Sequential edits to a minibinder against the oxygenase subunit HsaA of a flavin-dependent monooxygenase from Sphingobacterium spiritivorum

The target was the flavin-dependent monooxygenase oxygenase subunit HsaA from Sphingobacterium spiritivorum; the sequence used may represent one domain of it.

Target sequence: MTYSSHNIMQITKDQKNILESQIHASIAQQQLTTAQLELAYQEKWFKIWIPQELGGLGLKLSEGVRFLRDLAYIDGSLAWTITLCSGANLFVGFIDREKGKSVFADAKVCFGGSGMCSGRAYKTEGGYLVSGVWKYATGSPHLTHFTANVPVFDGDAACVDEKGQASFITIFADHTDVELIRDWNTFGLESTASHSFKLDNVFYCRQSGLFFST

Starting binder sequence: SSEFRRAAREAVSGLSGFPTTEDIEEIFEELEDYAEELEESGESLPEQVEKFLEVVYEVFFHFFH

A model of the two together, with the target as the first chain:
Amino acid sequence: MTYSSHNIMQITKDQKNILESQIHASIAQQQLTTAQLELAYQEKWFKIWIPQELGGLGLKLSEGVRFLRDLAYIDGSLAWTITLCSGANLFVGFIDREKGKSVFADAKVCFGGSGMCSGRAYKTEGGYLVSGVWKYATGSPHLTHFTANVPVFDGDAACVDEKGQASFITIFADHTDVELIRDWNTFGLESTASHSFKLDNVFYCRQSGLFFST
Amino acid sequence: SSEFRRAAREAVSGLSGFPTTEDIEEIFEELEDYAEELEESGESLPEQVEKFLEVVYEVFFHFFH
């Protein structure tokens, strides 16, 4: 098998040696090491699919997945974490354009969070007041923005759309608004650090550009 | 693609316990094939990645239920 014929992005021998040297430490501390994260930031591994004009690598889907497969051969938890975080960074396309440019000017920007729909987004003057707990936020210790799908409420009444299905918003919570519940203690995938996170009555105004509704 | 998602889910449903590095690598091999299918769909990259991650999340939840 010729690796170079299928991959436009390669893991160097020096990078492989660094990554392999960090596996045991990442398992022991149950999160990616500083060395793993710094290499990922330097090489833009969280920005595989982000356009080059936003500082990303701008790869096609399959080109990125092929690189992630090569990474998984070295460290499955690392590959898993980068897969979810790099995919979540594409949520920049759903936030206000100027806010997205500002957020992605940070070389360490890392979106992540939960795919589950949980908590409550209470309609209020100018926006929503959001509370809840979401499980399985892969990469949670290094995320800068937590994504969450939140059903909408008007008082105690759950809102529904025209088809009678639950109405919800998706928010991008700044990590400073998040309480991390360090409940990830598993045998296997330890370094994904897929902890739960909590929001307690955090306000999302319509002008912020940090939420959208479907 | 829903047949692929169904087949991927069935393949991991026989695994009990947490995945090994070899299991993760094999899962990514199947995900690569699905990614190529998504690219051929003509959908935008954000739509492709959204569908791709939906399958990744399904695989993830099988190991943590």

The structures were modelled, and every effect on binding reported here was read from a computed interface score, not from an experiment.

The first variant, E36N, was built on the starting design, which served as the first running best. The E36N variant's affinity probably stayed level with that of the running best, and the edit was not carried forward. Glu36, on the binder's second helix, had formed a salt bridge with target Arg66. Asn36 has no charge to offer and made only slight contact with target Ser62. The lost ion pair may have mattered little because binder Glu32 also paired with Arg66.

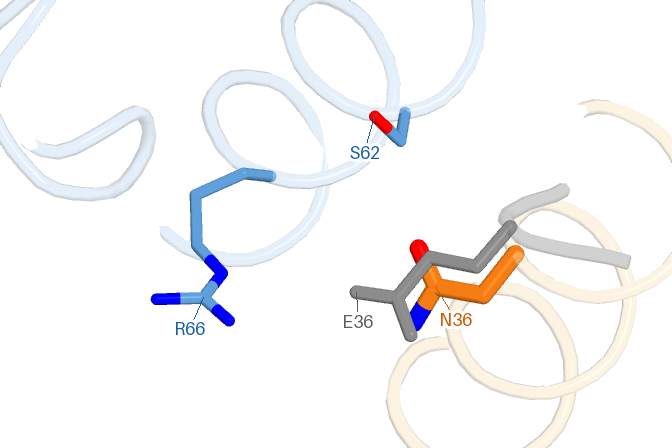
Close-up of E36N with target residues Ser62 and Arg66; the old side chain is gray, the new one orange and the target's residues blue. Each close-up shows one of several predicted models, with close polar atoms joined by dashes; the text counts only contacts that most of the models share.

The next variant carried F28Q. With F28Q, the modelled complex seemed more loosely bound than the running best, and the edit was dropped. Phe28, on the second helix, had been buried among target Leu68, Arg69, Ala72, Ala79, Trp80 and Thr83. Gln28 kept only Arg69. A polar side chain probably suits this largely greasy pocket poorly, since it cannot replace the aromatic ring's hydrophobic contact.

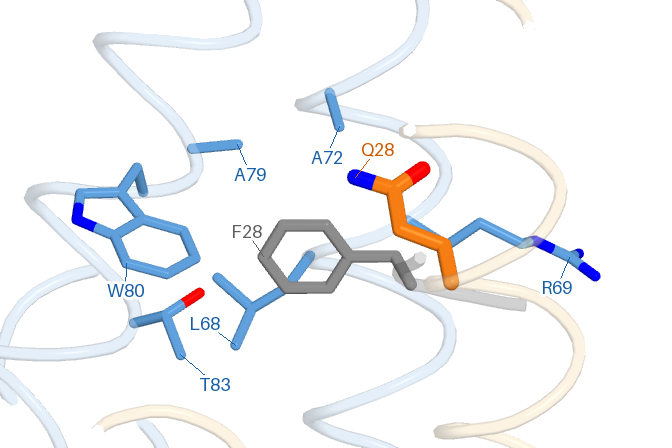
Close-up of F28Q with target residues Leu68, Arg69, Ala72, Ala79, Trp80 and Thr83.

Another variant paired F28I with E39Y, both on the second helix. The takeaway for F28I/E39Y was that predicted binding deteriorated by a large margin, so the running best stood. Before the edits, Phe28 filled the pocket described above, while the side chain of Glu39 hydrogen-bonded to Ser62 and to the backbone of Leu61 and Ser62. Afterwards the model could not place the binder reliably, so the new contacts cannot be read. Nor can the loss be assigned to either edit, as the two were made together.

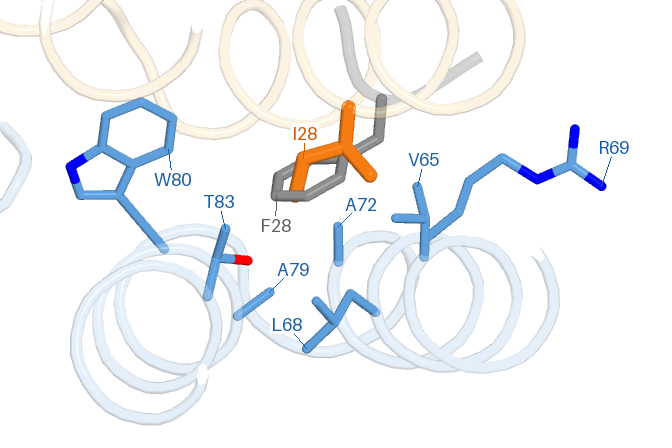
Close-up of F28I, from the F28I/E39Y variant, with target residues Val65, Leu68, Arg69, Ala72, Ala79, Trp80 and Thr83.

F28D placed a short, acidic side chain at the same position. Predicted binding of the binder after F28D was worse than that of the running best, and the edit was not kept. Asp28 retained contact with Arg69 alone. The binder also shifted in the model, and its loop residues Phe18 and Pro19 lost contacts with target Thr186, Phe187 and Leu189. An opposite charge near Arg69 apparently did not make up for the lost hydrophobic burial.

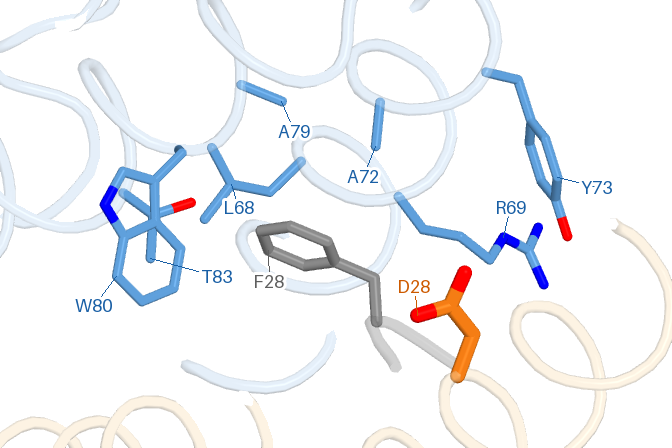
Close-up of F28D with target residues Leu68, Arg69, Ala72, Tyr73, Ala79, Trp80 and Thr83.

The following variant combined T21N, on the second helix, with L45F, on the third. When T21N/L45F was introduced into the binder, binding to the target was predicted to improve, and this variant became the running best. Thr21 had lightly touched Ala72 and Tyr73; Asn21 lightly touched Gly76 instead. Leu45 had rested on Trp49 and Leu61, whereas Phe45 kept Leu61. Binder Pro46 gained contact with target Phe94, while binder Val49 lost target Trp49. These mixed changes do not clearly explain the gain, although a larger aromatic side chain at position 45 may have covered more greasy surface. The two edits were not tested apart.

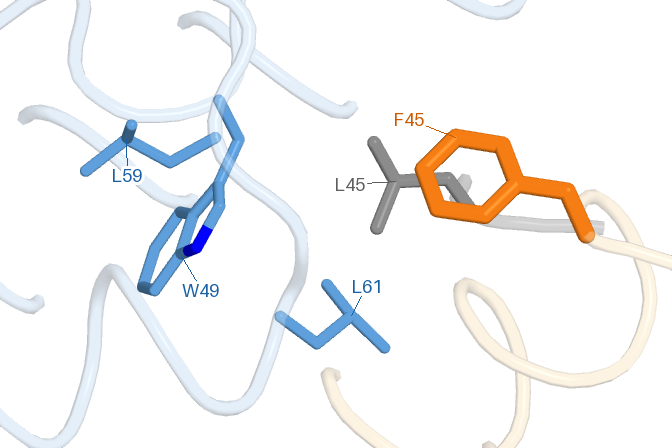
Close-up of L45F, from the T21N/L45F variant, with target residues Trp49, Leu59 and Leu61.

E32S, on the second helix, was then combined with F61W, on the third. Following E32S/F61W, the target was predicted to be bound about as well as by the running best, which was retained. Glu32 had lain against Val65 and Arg66 and formed salt bridges with Arg66 and Arg69; the small Ser32 made only slight contact with this patch. Phe61 had no steady partner, but Trp61 reached Met116 and Tyr136. Phe18 lost its contact with Gly188. The new aromatic contacts may have offset the lost charge pairing, but the pair of edits cannot show this.

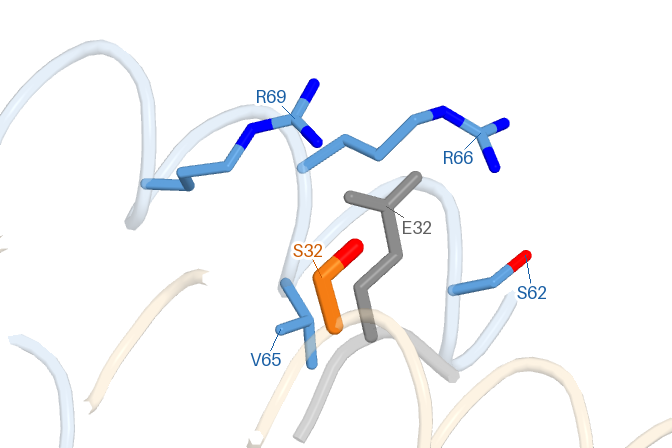
Close-up of E32S, from the E32S/F61W variant, with target residues Ser62, Val65, Arg66 and Arg69.

F28Q was tried again, now on the background containing Asn21 and Phe45. The F28Q variant's affinity probably sank far below that of the running best, so Phe28 was kept. Gln28 touched Arg69 and formed a hydrogen bond with Thr83, but it lost Leu68, Ala72 and Ala79. Elsewhere, Glu25 gained contact with Ala72, and a hydrogen bond from the backbone of Phe64 to Tyr136 disappeared. One polar bond probably could not repay the hydrophobic contact given up.

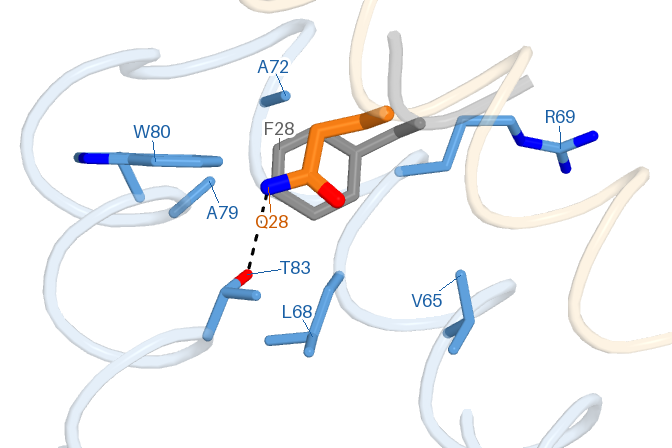
Close-up of F28Q on the T21N/L45F background, with target residues Val65, Leu68, Arg69, Ala72, Ala79, Trp80 and Thr83.

V56A shortened a side chain on the third helix. With V56A, the modelled complex seemed just as tightly bound, and the running best was left unchanged. Val56 had made only slight contact with Thr83 and Leu84, and Ala56 made equally slight contact with Trp80. Little was therefore at stake in the trimming, which is probably why it cost nothing noticeable. Glu32 also gained contact with Arg69.

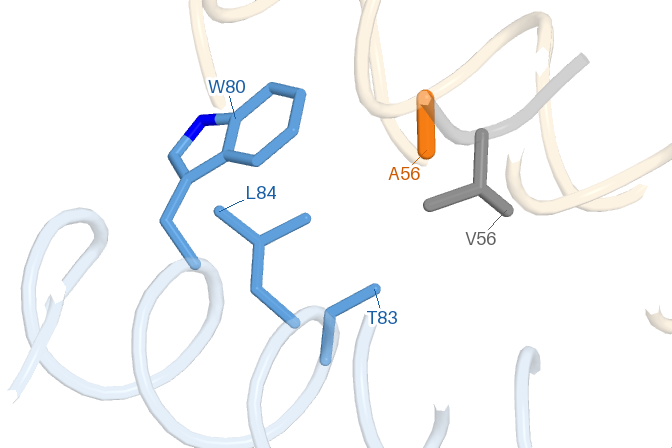
Close-up of V56A with target residues Trp80, Thr83 and Leu84.

P19L changed a residue in the loop before the second helix. The takeaway for P19L was that predicted binding deteriorated, and the edit was not carried forward. Pro19 had rested on target Trp80 and Leu189, whereas Leu19 kept only Leu189. Pro46, far along the binder chain, also lost Phe94. Leucine is hydrophobic too, so greasiness alone does not account for the result; the more flexible side chain may have fitted less well beside Trp80.

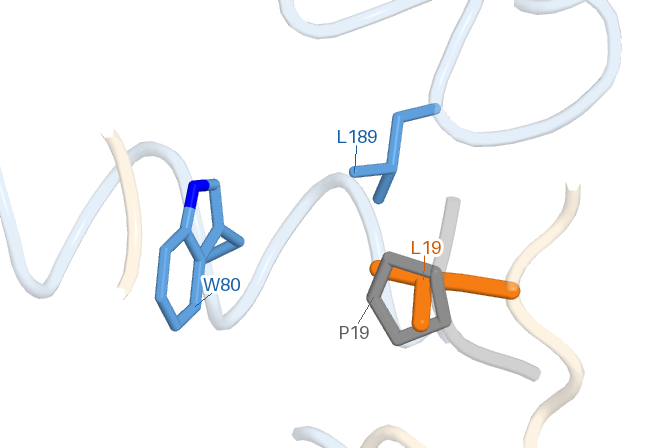
Close-up of P19L with target residues Trp80 and Leu189.

A35L enlarged a small side chain on the second helix. Predicted binding of the binder after A35L was far worse than that of the running best, and Ala35 was kept. Ala35 had sat against Leu61 and Ser62; Leu35 met Leu61 and Val65. Asn21 gained contact with Asp75 and a side-chain hydrogen bond to the backbone of Gly76, and Glu25 reached Ala72. Against these gains, Phe28 lost Ala79 and Glu36 lost its salt bridge with Arg66. The extra bulk may have disturbed a closely fitted stretch of the helix.

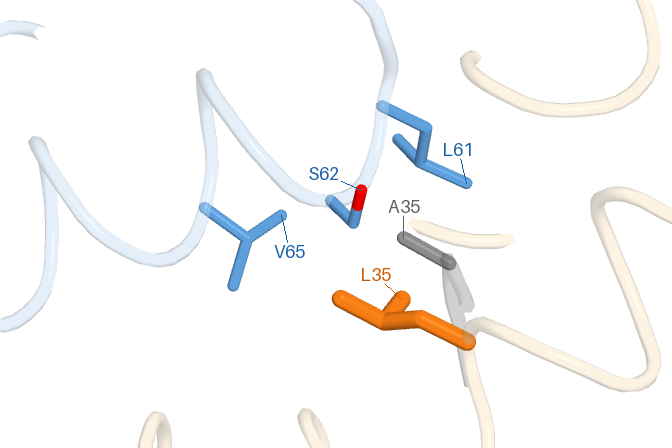
Close-up of A35L with target residues Leu61, Ser62 and Val65.

E32V returned to position 32 with a single edit. When E32V was introduced into the binder, binding to the target was predicted to improve, and the variant became the new running best. Glu32 had contacted Val65 and Arg66 and paired with Arg66 and Arg69. Val32 gave up both salt bridges but lay against Val65, Arg66 and Arg69. Hydrophobic contact with Val65 and the carbon chains of the arginines probably outweighed the lost charge pairing here.

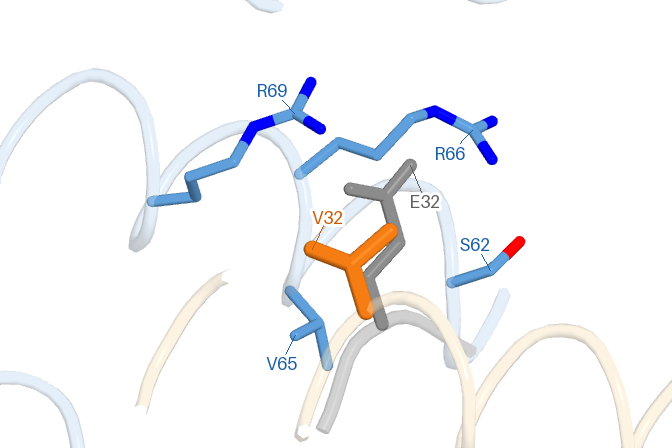
Close-up of E32V with target residues Ser62, Val65, Arg66 and Arg69.

L53M and V56A, both on the third helix, were then combined. Following L53M/V56A, the target was predicted to be bound about as well as by the running best, which remained in place. Met53 kept the contact of Leu53 with Gly87 and added Leu84. Ala56 exchanged the contacts of Val56 with Thr83 and Leu84 for a slight one with Trp80. Ile24 gained Trp80 and Phe45 gained Lys60, while Phe28 lost Thr83. The small gains and losses may simply have balanced.

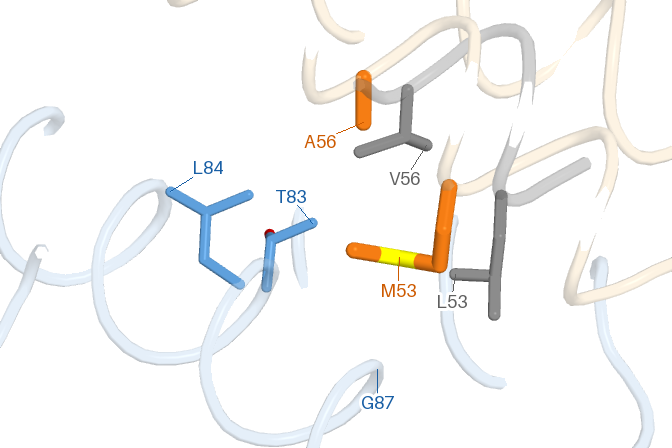
Close-up of L53M/V56A with target residues Thr83, Leu84 and Gly87.

F60W enlarged an aromatic residue on the third helix. The F60W variant's affinity probably stayed level with that of the running best, and the edit was not adopted. Phe60 had rested on Trp80 and Leu84. Trp60 kept both, added Met116 and Tyr136, and formed a side-chain hydrogen bond to the backbone of Tyr136. Val56 also gained Trp80, and Phe63 gained Leu189. Why these added contacts brought no predicted benefit is not evident from the model.

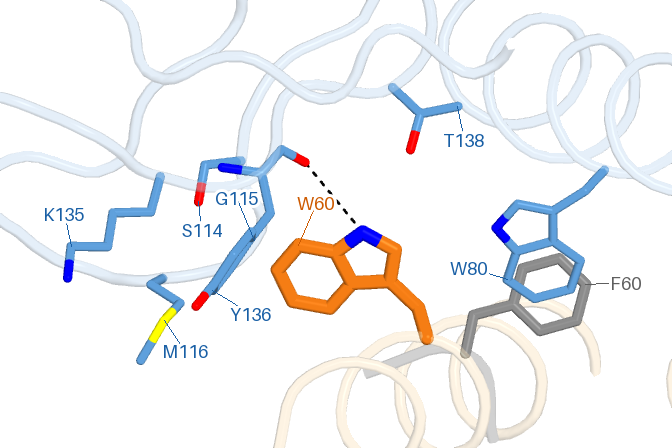
Close-up of F60W with target residues Trp80, Ser114, Gly115, Met116, Lys135, Tyr136 and Thr138.

F28Q was also tested on the background that included Val32. With F28Q, the modelled complex seemed far more loosely bound, and the edit was rejected. Gln28 kept Leu68 and Arg69 and formed a hydrogen bond with Thr83, but lost Ala72, Ala79 and Trp80. Glu39 lost its contact with Leu61. As on the earlier backgrounds, a polar side chain was probably a poor substitute for the buried ring.

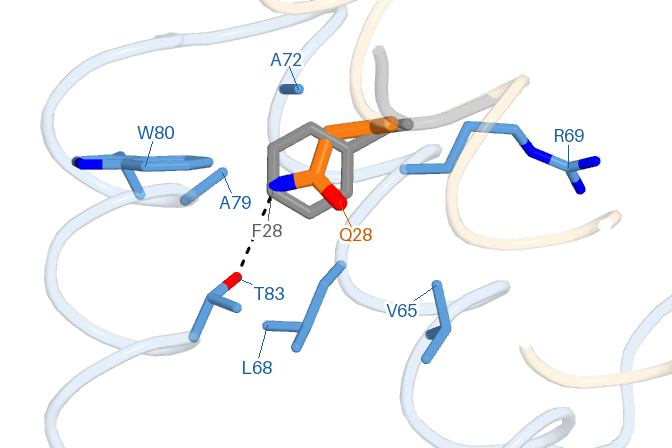
Close-up of F28Q on the T21N/L45F/E32V background, with target residues Val65, Leu68, Arg69, Ala72, Ala79, Trp80 and Thr83.

A further variant joined F28Q with V49W, on the third helix. The takeaway for F28Q/V49W was that predicted binding deteriorated by a large margin, leaving the running best in place. Gln28 kept Arg69 and a hydrogen bond with Thr83. Val49 had touched only Leu90, whereas the binder's Trp49 spread over target Trp49, Leu61, Gly87 and Leu90. Asn21 gained a side-chain hydrogen bond to the backbone of Gly76, and Leu53 exchanged Gly87 for Phe91. F28Q alone had been similarly harmful on this background, so the broader contact at position 49 evidently did not rescue it.

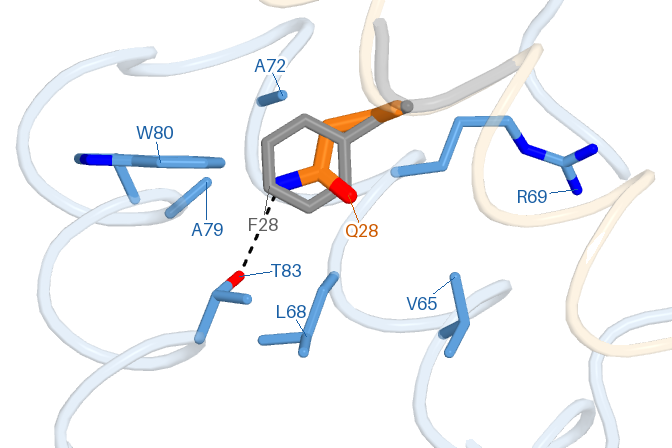
Close-up of F28Q, from the F28Q/V49W variant, with target residues Val65, Leu68, Arg69, Ala72, Ala79, Trp80 and Thr83.

F18V, in the loop, was paired with F28T, on the second helix. Predicted binding of the binder after F18V/F28T was far worse than that of the running best, and neither edit was retained. Phe18 had covered Thr186, Phe187 and Gly188, but Val18 kept only Gly188. Thr28 kept only Arg69 from the pocket of Phe28, and Pro46 lost Phe94. Both replacements were smaller than phenylalanine, which probably left hydrophobic surface uncovered, though their separate shares are unknown.

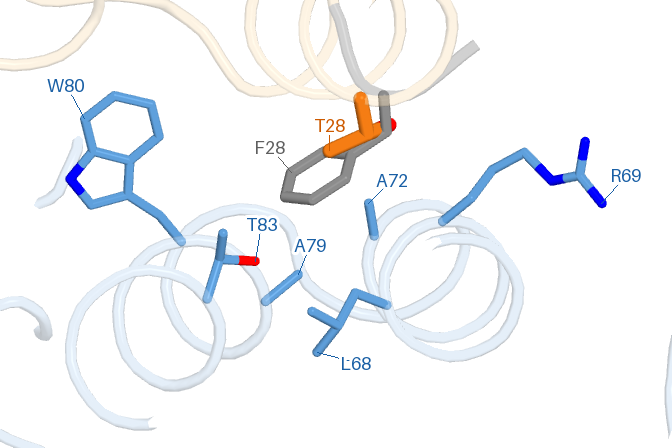
Close-up of F28T, from the F18V/F28T variant, with target residues Leu68, Arg69, Ala72, Ala79, Trp80 and Thr83.

The overall best was therefore the E32V variant, which combined T21N, L45F and E32V and was predicted to bind far better than the starting design.

Final binder sequence: SSEFRRAAREAVSGLSGFPTNEDIEEIFEELVDYAEELEESGESFPEQVEKFLEVVYEVFFHFFH

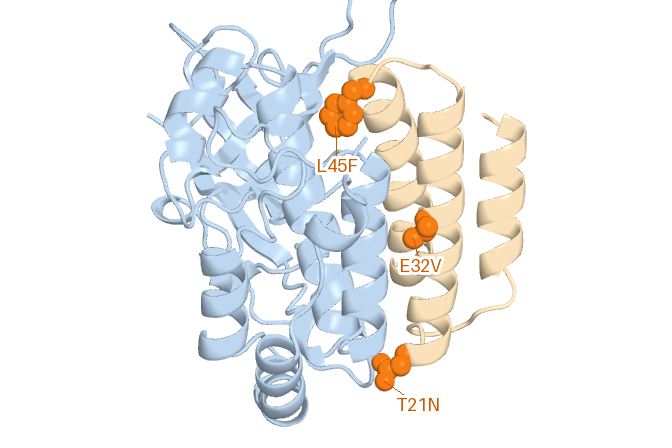
The whole final complex, with the target pale blue, the binder pale orange and the side chains that differ from the start shown as orange spheres.

Taken together, the predictions favored a binder that laid two helices and a short loop across the target's mostly hydrophobic helical surface. Position 28 was the clearest anchor: it called for phenylalanine, set among Leu68, Arg69, Ala72, Ala79, Trp80 and Thr83. Glutamine and aspartate each lowered predicted binding there, and variants with isoleucine or threonine also did badly, although those carried second edits. Position 32 favored valine over glutamate beside Val65, Arg66 and Arg69, so an acid facing an arginine was not automatically the better choice. The salt bridge from position 36 likewise appeared dispensable when tested in the starting design.

The predictions also favored keeping alanine at position 35, where leucine was strongly unfavorable, and proline at position 19, against Leu189. Phenylalanine at position 45, near Trp49 and Leu61, arrived with asparagine at position 21, so their shared benefit cannot be divided. Position 56 tolerated alanine, and position 60 accepted tryptophan without gain. Phe18 covered the loop at Thr186 to Gly188, but its own importance was never isolated. What the predictions advised against most plainly was placing polar or acidic side chains in the pocket of Phe28, adding bulk at position 35, and assuming that more contacts must mean tighter binding.